# Nanobody variants against a Bacillus acyl carrier protein

The target is an acyl carrier protein from Bacillus. The site addressed by this 116-residue nanobody is mostly helical, with acidic side chains around a hydrophobic patch.

Target sequence: MTNVTGTKFTYEQVQDVIITVIKEEASVDEVALDATLQDLDVDSLLFAEIMIVLQDEFDQELEVEEHLNPKESKPTVNDMVKAVYTCLQV

Starting nanobody: QLQLVESGGGLVQAGGSMRLSCAASGTVGYLEIGWHRQAPGKQRELVAKIIVTAVVYDDSVKGRFTISRDNTKNTVYLQMNSLKVEDTAVYYCAATELRRGRRTYWGQGTQVTVSS

Co-folded model of the target and the binder:
């Protein structure tokens, strides 16, 4: 997989970035992979803000909405990681 | 109240090596820390940065420069090997917040001059 500036991100690296951004944006000390975004008080506005940060970090559009819908499903942090990682494989 | 203190820099012959350091102090959330440089007559451009556990390099420095972070000292290093005259620039440490608003803090800059 080729990403921005020739840097290849592993699944674990993507996970670490996402967890860190969630901690910073939601002001939480710990993020469990099986926690739902709703458990972390990530509403649709905060989710959008998190995605803006992630798209800036990875320097690409992350079209995760078909894999993730905070309003109609209960996605976990791990679900978000999988969705983002999948986008980065293209 | 974030403060970035750069050290290192100076004059070195082509083919030589130099290490820059950037110490961050102050209370802020997680910081993405990296190095930029500005050569005479050019725009300031990214050299290397650390994205949590991943590193990103500009193509012109890959294989020659190494960025690393000492979590115990909140310090970031740029090891520059096989230096070329075209690496001559003012090097700036930059720290960016990993949150909305993404404020960037800059160091004072340190001159690196590579002579032939």
């Amino acid at each position: 997989m080729t990403n921005v500036t020739g840097t290849k991100f592993t699944y674990e690296q993507v996970q670490d970035v996402i967890i860190t951004v969630i901690k910073e944006e939601a002001s939480v000390d710990e993020v469990a992979l099986d926690a739902t975004l709703q458990d972390l008080d990530v509403d649709s506005l905060l989710f959008a803000e998190i995605m803006i940060v992630l798209q800036d970090e990875f320097d690409q559009e992350l079209e995760v909405e078909e894999h993730l819908n905070p309003k109609e499903s209960k996605p976990t942090v791990n679900d978000m990681v999988k969705a983002v990682y999948t986008c980065l494989q293209v | 109240q974030l403060q970035l203190v750069e050290s290192g820099g100076g004059l070195v012959q082509a083919g030589g090596s130099m290490r820059l350091s950037c110490a961050a102090s102050g209370t802020v959330g997680y910081l993405e820390i990296g190095w930029h440089r500005q050569a005479p007559g050019k725009q300031r451009e990214l050299v290397a940065k650390i994205i949590v556990t991943a590193v990103v390099y500009d193509d012109s420095v890959k294989g020659r420069f190494t960025i690393s972070r000492d979590n115990t000292k909140n310090t970031v290093y740029l090891q520059m090997n096989s230096l070329k005259v075209e690496d001559t620039a003012v090097y700036y440490c930059a720290a960016t917040e990993l949150r909305r608003g993404r404020r960037t803090y800059w160091g004072q800059g340190t001159q690196v001059t590579v002579s032939s």

Every structure and binding outcome here comes from computation, with no laboratory measurement. Residues are numbered sequentially along each chain, not by an antibody scheme. Substitutions are always in the binder, and each trial is compared with the working design, the best so far.

## The CDR1 and CDR3 loops

In the starting design, CDR1's Tyr30 lies against target Thr20 and Glu24, with a backbone hydrogen bond to the latter. CDR3's Arg102 forms salt bridges with target Asp56 and Glu57. With Tyr30Arg and Arg102Phe, does the nanobody hold on as well as before?

No, it is predicted to hold less well, and no reliable pose emerges. Phenylalanine cannot form those salt bridges, but either substitution could be responsible.

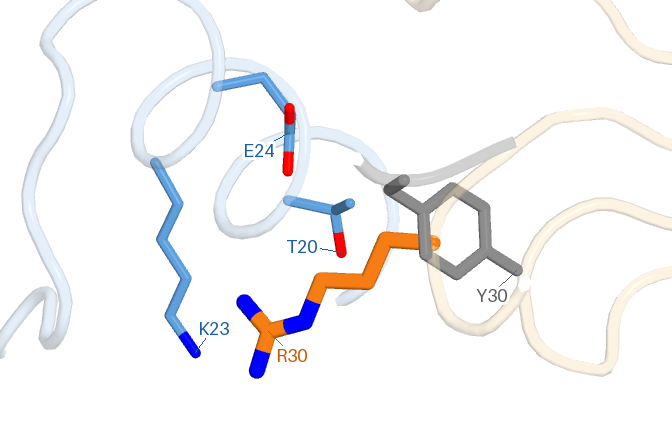
Tyr30Arg laid onto the earlier pose, with the old side chain gray, the new one orange, and target Thr20, Lys23 and Glu24 blue. Dashes in these pictures mark polar contacts in a single prediction; the text counts only contacts that most of the models share.

Arg100 in CDR3 makes a salt bridge with target Glu49 and a backbone hydrogen bond to target Glu25. Is Arg100Tyr deleterious to binding?

Yes, it is predicted to be, and the binder's placement becomes uncertain. This acidic surface probably prefers a positive charge to a neutral ring.

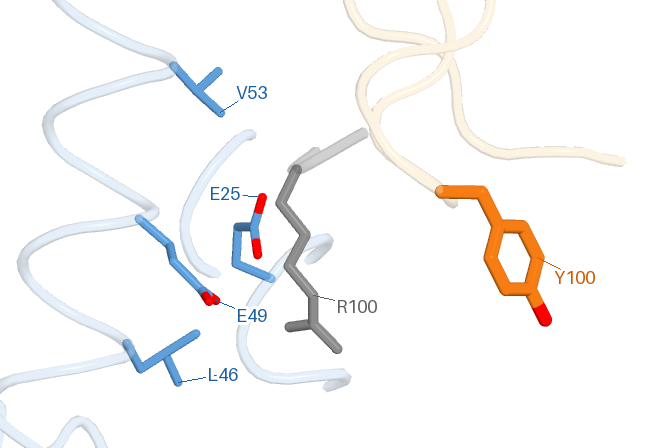
Arg100Tyr laid onto the earlier pose, near target Glu25, Glu49 and Val53.

In the same loop, Leu98 rests on target Thr20 and Glu57, and Arg99 on target Glu25. Do Leu98Lys and Arg99Lys make the association less stable?

Yes, the modelled association is less stable and its geometry unresolved. Position 99 keeps its charge, so losing leucine's nonpolar packing is a plausible, unproven cause.

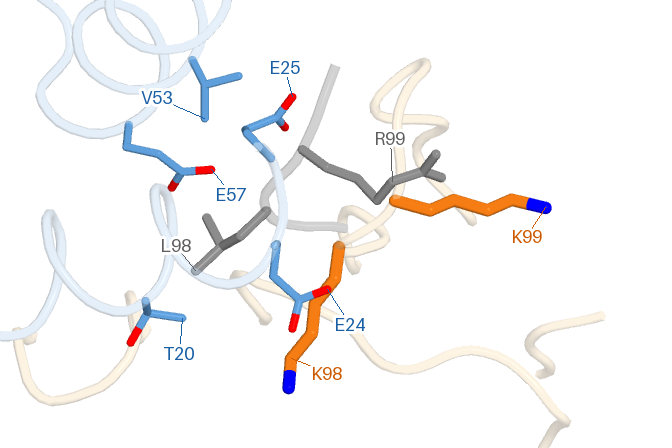
Leu98Lys and Arg99Lys with target Thr20, Glu24, Glu25 and Glu57.

Gly29 in CDR1 only grazes target Glu24, and the binder's Tyr57 in CDR2 has no lasting target contact. Claim: a variant with Gly29Ser and Tyr57Ala binds about as well as the working design. True or false?

False; predicted binding is worse, with no dependable pose. The contacts do not explain the loss.

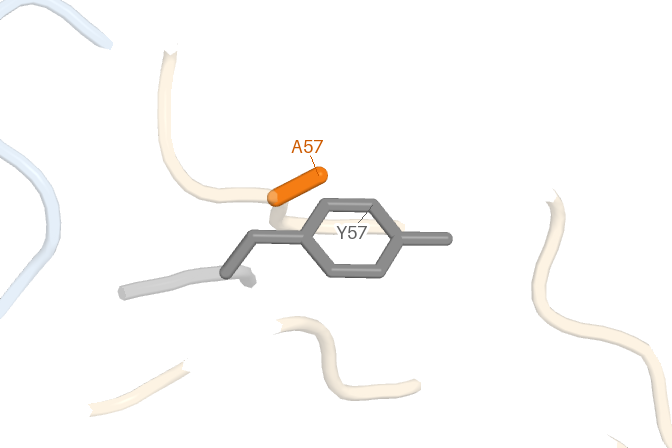
Tyr57Ala, with no target residue close enough to draw.

Arg99Tyr replaces the CDR3 arginine lying against target Glu25. Does this variant keep its grip?

No, the computed grip is weaker, and new contacts cannot be assigned. An aromatic ring may fit poorly beside this acidic edge.

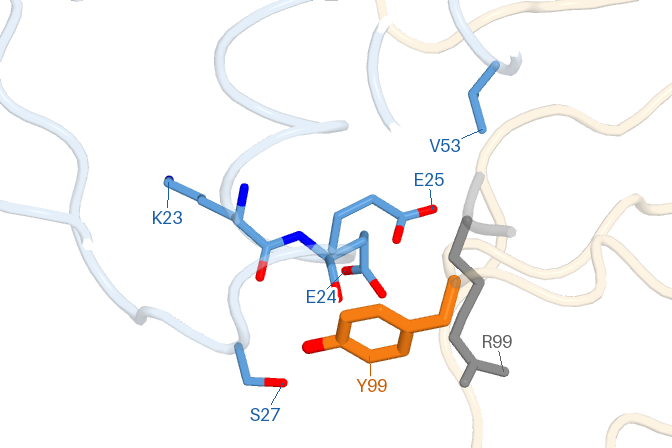
Arg99Tyr laid onto the earlier pose, near target Glu24, Glu25 and Ser27.

## CDR2 and the surface around target Phe9 and Val17

Ile51 packs against target Phe9, while Thr53 hydrogen-bonds to target Asp16. Do Ile51Glu and Thr53Asn harm binding?

Yes, the pair is predicted to be harmful, leaving no clear binding mode. Glutamate adds negative charge against an acidic target, and asparagine may miss threonine's hydrogen bond; either could matter.

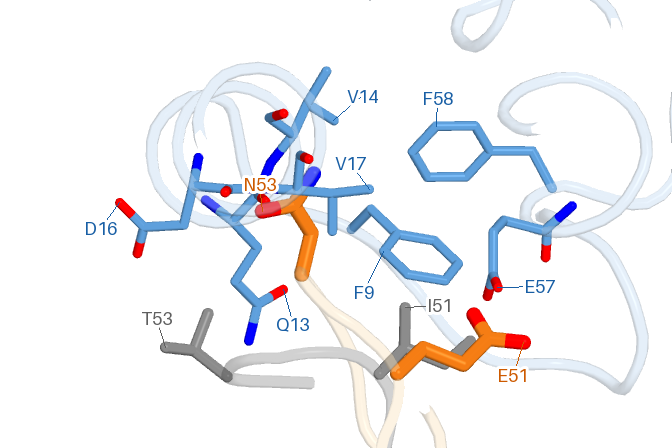
Ile51Glu and Thr53Asn laid onto the earlier pose, near target Phe9, Asp16, Val17 and Glu57.

Val55 in CDR2 has no consistent partner, whereas Arg102 pairs with target Asp56 and Glu57. Do Val55Ile and Arg102Leu destabilize the complex?

Yes, predicted stability falls, and the pose is uncertain. Both nonpolar replacements of Arg102 accompany losses, suggesting that its charge helps, although neither is tested alone.

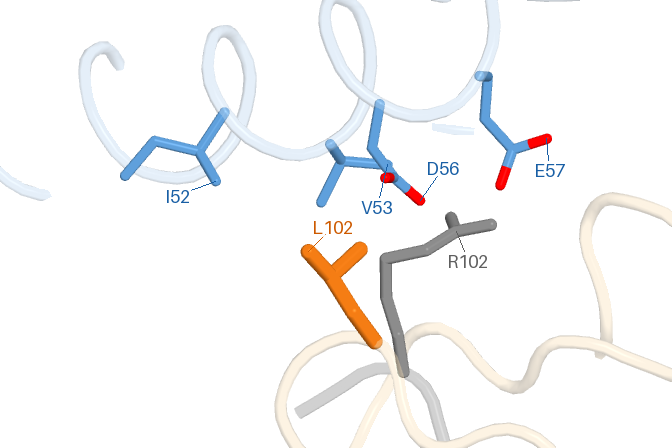
Arg102Leu with target Ile52, Val53, Asp56 and Glu57.

Val52 sits against target Asp16, Val17 and Thr20. Claim: Val52Met leaves binding about the same. True or false?

False; the variant is expected to bind worse and cannot be placed reliably. Short, branched valine probably fits this helix surface better than a long, flexible chain.

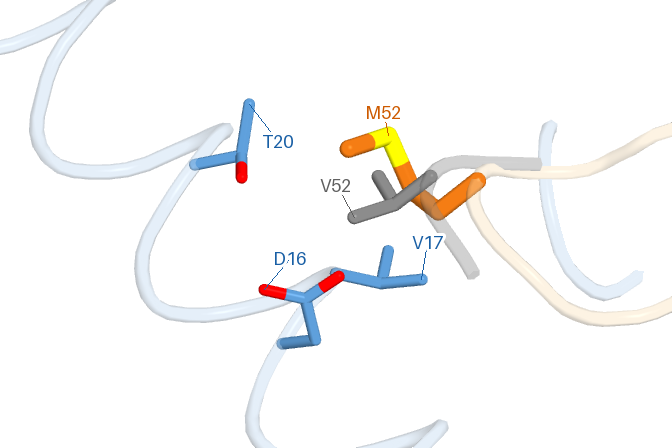
Val52Met with target Asp16, Val17 and Thr20.

Ile51 touches target Phe9, and Val56, also in CDR2, touches target Thr7. With Ile51His and Val56Tyr, does the nanobody hold on as firmly?

No, its predicted hold weakens, with no settled pose. One or both rings may fit badly where aliphatic side chains sat.

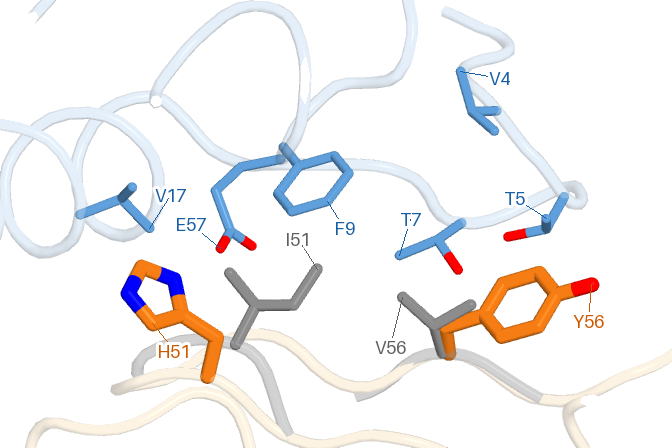
Ile51His and Val56Tyr laid onto the earlier pose, near target Thr7, Phe9, Val17 and Glu57.

## Along target Thr20, Glu24 and Glu25

Tyr30 leans on target Thr20 and Glu24, and Arg99 on target Glu25. Is combining Tyr30Arg with Arg99Phe deleterious?

Yes, computed binding suffers, and the interface is undefined. This fits the idea that position 99 disfavors rings, but Tyr30Arg also appears in an earlier loss.

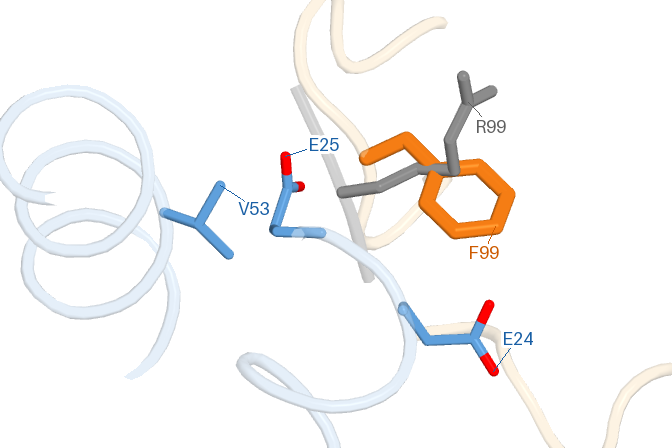
Arg99Phe with target Glu24, Glu25 and Val53.

Leu98Asn places a small amide where leucine meets target Thr20 and Glu57. Does the association become less stable?

Yes, it is predicted to, and no trustworthy pose results. This single substitution supports the inference that position 98 needs nonpolar bulk.

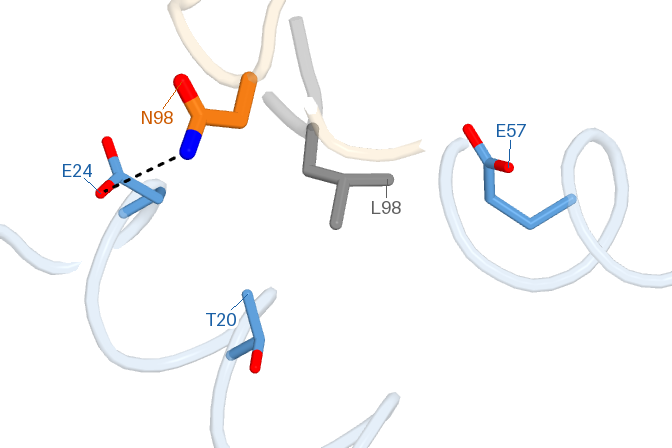
Leu98Asn with target Thr20, Glu24 and Glu57.

Tyr30Ile replaces the ring against target Thr20 and Glu24, while Val55Pro alters a CDR2 residue with no regular contact. Claim: this variant and the working design bind about equally. True or false?

False; the variant is predicted to bind better and becomes the working design. Ile30 has no persistent contact, Pro55 brushes target Thr7, Phe9 and Gln13, and the pose shifts. Binder Leu31, Val56 and Leu98 gain packing against target Glu57, Phe9 and Glu24, respectively. Binder Arg100 loses its backbone bond to target Glu25 and its packing on Glu49, and binder Arg102 loses its bridge to target Glu57. Removing the ring or stiffening CDR2 may allow a better overall fit.

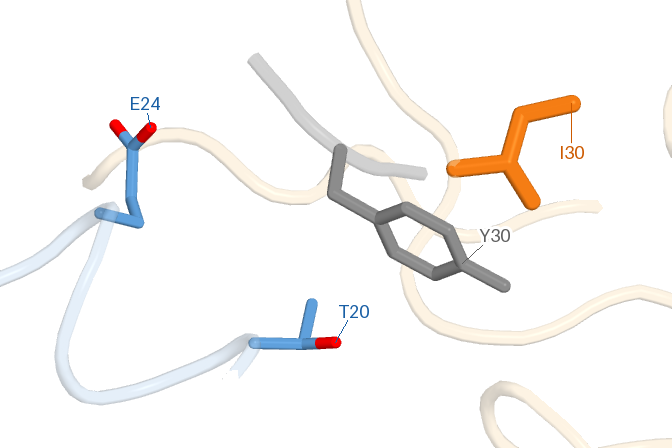
Tyr30Ile with target Thr20 and Glu24.

## CDR1, CDR2 and the surface around target Glu57

Ile51 now lies against target Val17 and Glu57, and binder Tyr57 just reaches target Thr7. With Ile51Leu and Tyr57Phe, does the nanobody hold on as well?

No, its predicted hold is far weaker, with no reliable placement. Both changes are conservative, so branching at position 51 or the tyrosine hydroxyl may matter considerably.

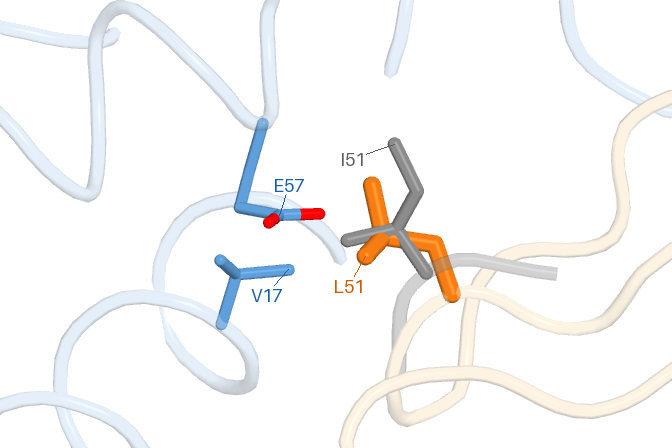
Ile51Leu with target Val17 and Glu57.

Gly29 in CDR1 now makes no sustained target contact. Is Gly29Asp deleterious?

No; it is predicted to be advantageous and is carried forward. Asp29 also lacks a steady partner, but binder Arg100 gains packing against target Glu25. Direct contacts at position 29 do not explain the gain; an effect on loop shape is possible.

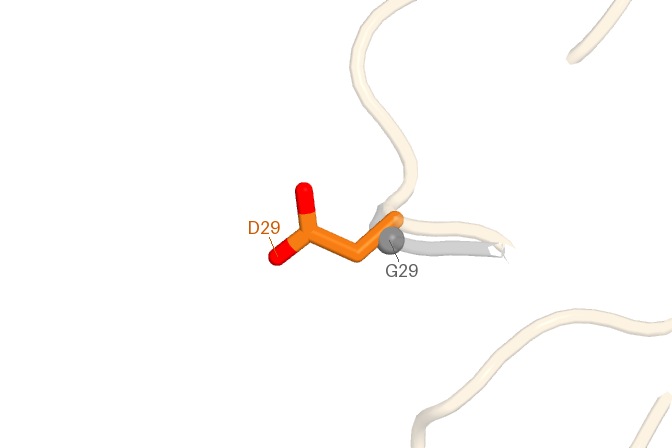
Gly29Asp, with no target residue close enough to draw.

Ile51 nestles among target Val17, Glu57 and Phe58, while Pro55 skims target Asn3, Phe9 and Gln13. Do Ile51Leu and Pro55Ile make the association less stable?

Yes, far less stable in the prediction, and the pose is unresolved. Ile51Leu is shared by two large losses, which suggests a shape requirement, though losing proline's rigidity could contribute.

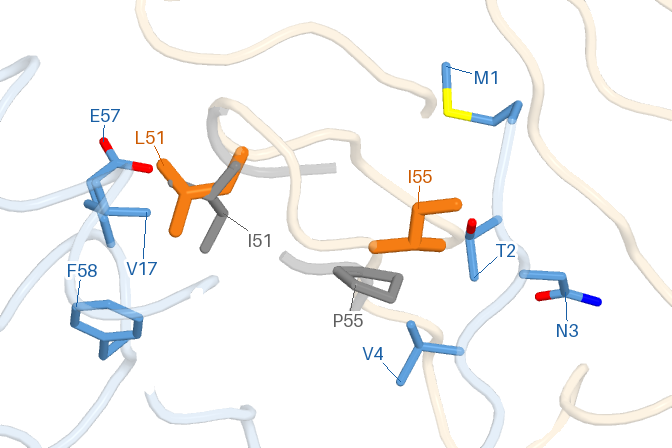
Ile51Leu and Pro55Ile with target Asn3, Val17, Glu57 and Phe58.

Glu32 in CDR1 sits near the like-charged target Glu57, and Arg99 now only brushes target Glu24. Claim: Glu32Ser with Arg99Asn leaves binding about equal. True or false?

False; predicted binding is far better, and both substitutions join the working design. Ser32 hydrogen-bonds to target Glu57, which also gains a salt bridge from binder Lys49. Asn99 keeps only a light touch on target Glu24. Exchanging repulsion for a hydrogen bond is the likeliest reason, although the trial does not isolate it.

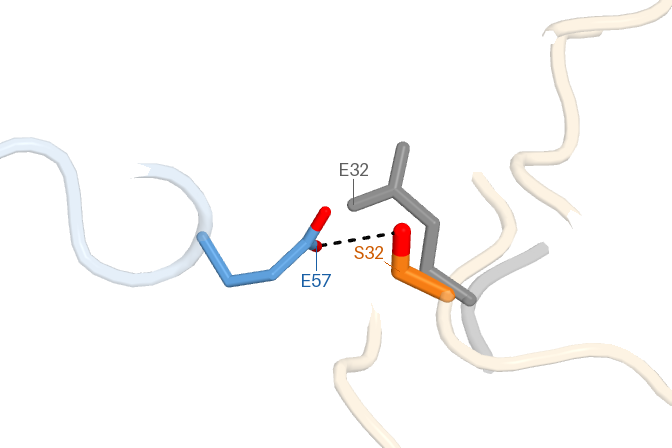
Glu32Ser with target Glu57.

## The helix from target Gln13 to Glu24

Ala54 in CDR2 fits against target Phe9 and Gln13, and Leu98 against target Thr20 and Glu24. With Ala54Asn and Leu98His, is the grip as good as before?

No, the modelled grip is far poorer, with no clear pose. Asparagine may crowd a tight spot, and histidine may be too polar to replace leucine.

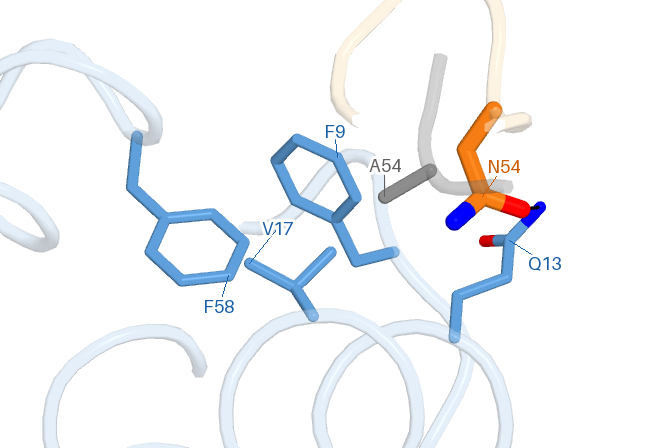
Ala54Asn with target Phe9, Gln13, Val17 and Phe58.

Ile51 contacts target Val17, Glu57 and Phe58, and Val52 contacts target Asp16, Val17 and Thr20. Are Ile51Val and Val52Leu together deleterious?

Yes, predicted binding is worse, so the working design stays. Val51 no longer reaches target Phe58, while Leu52 keeps valine's partners. Binder Thr53 trades its hydrogen bond and packing with target Asp16 for a backbone bond to target Gln13. Binder Leu46 gains contact with target Asp59, and binder Lys49 bonds to the backbone of target Asp56. These gains apparently fail to offset underfilling at position 51 or extra length at 52.

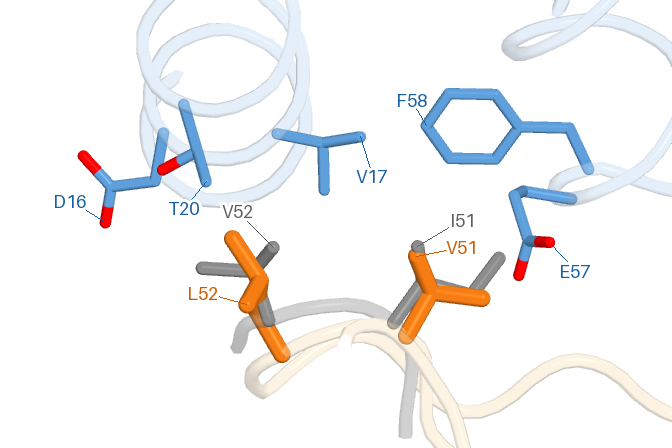
Ile51Val and Val52Leu with target Asp16, Val17, Thr20, Glu57 and Phe58.

## The whole interface

The best design of the series carries Gly29Asp, Tyr30Ile, Glu32Ser, Val55Pro and Arg99Asn. It is predicted to bind far better than the start, with a confidently modelled interface.

Final nanobody: QLQLVESGGGLVQAGGSMRLSCAASGTVDILSIGWHRQAPGKQRELVAKIIVTAPVYDDSVKGRFTISRDNTKNTVYLQMNSLKVEDTAVYYCAATELNRGRRTYWGQGTQVTVSS

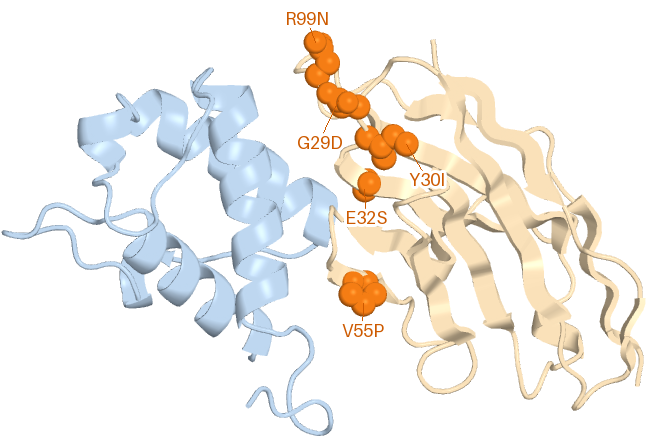
The final complex, with the target pale blue, the binder pale orange and side chains that differ from the start as orange spheres.

The predictions favor a closely fitted nonpolar center. Binder Ile51 covers target Val17 and Phe58, with Val52 beside it on the helix. Binder Ala54 and Val56 meet target Phe9, and binder Leu98 lies across target Thr20 and Glu24.

Around that center, they favor hydrogen-bond donors and positive charges. Binder Thr53 bonds to target Asp16. Binder Ser32 and Lys49 engage target Glu57, with the binder's Leu31 packed alongside, and binder Arg100 and Arg102 both bridge to target Glu25. The binder's Asp29 and its Ile30 and Pro55 pair are favored despite little direct contact, perhaps by shaping the loops.

The predictions argue against lengthening Val52, making position 98 polar, or putting tyrosine at 99 or 100. Less directly, through paired substitutions, they also disfavor reshaping Ile51, enlarging Ala54, removing the charge of Arg102, or leaving an acidic side chain facing target Glu57.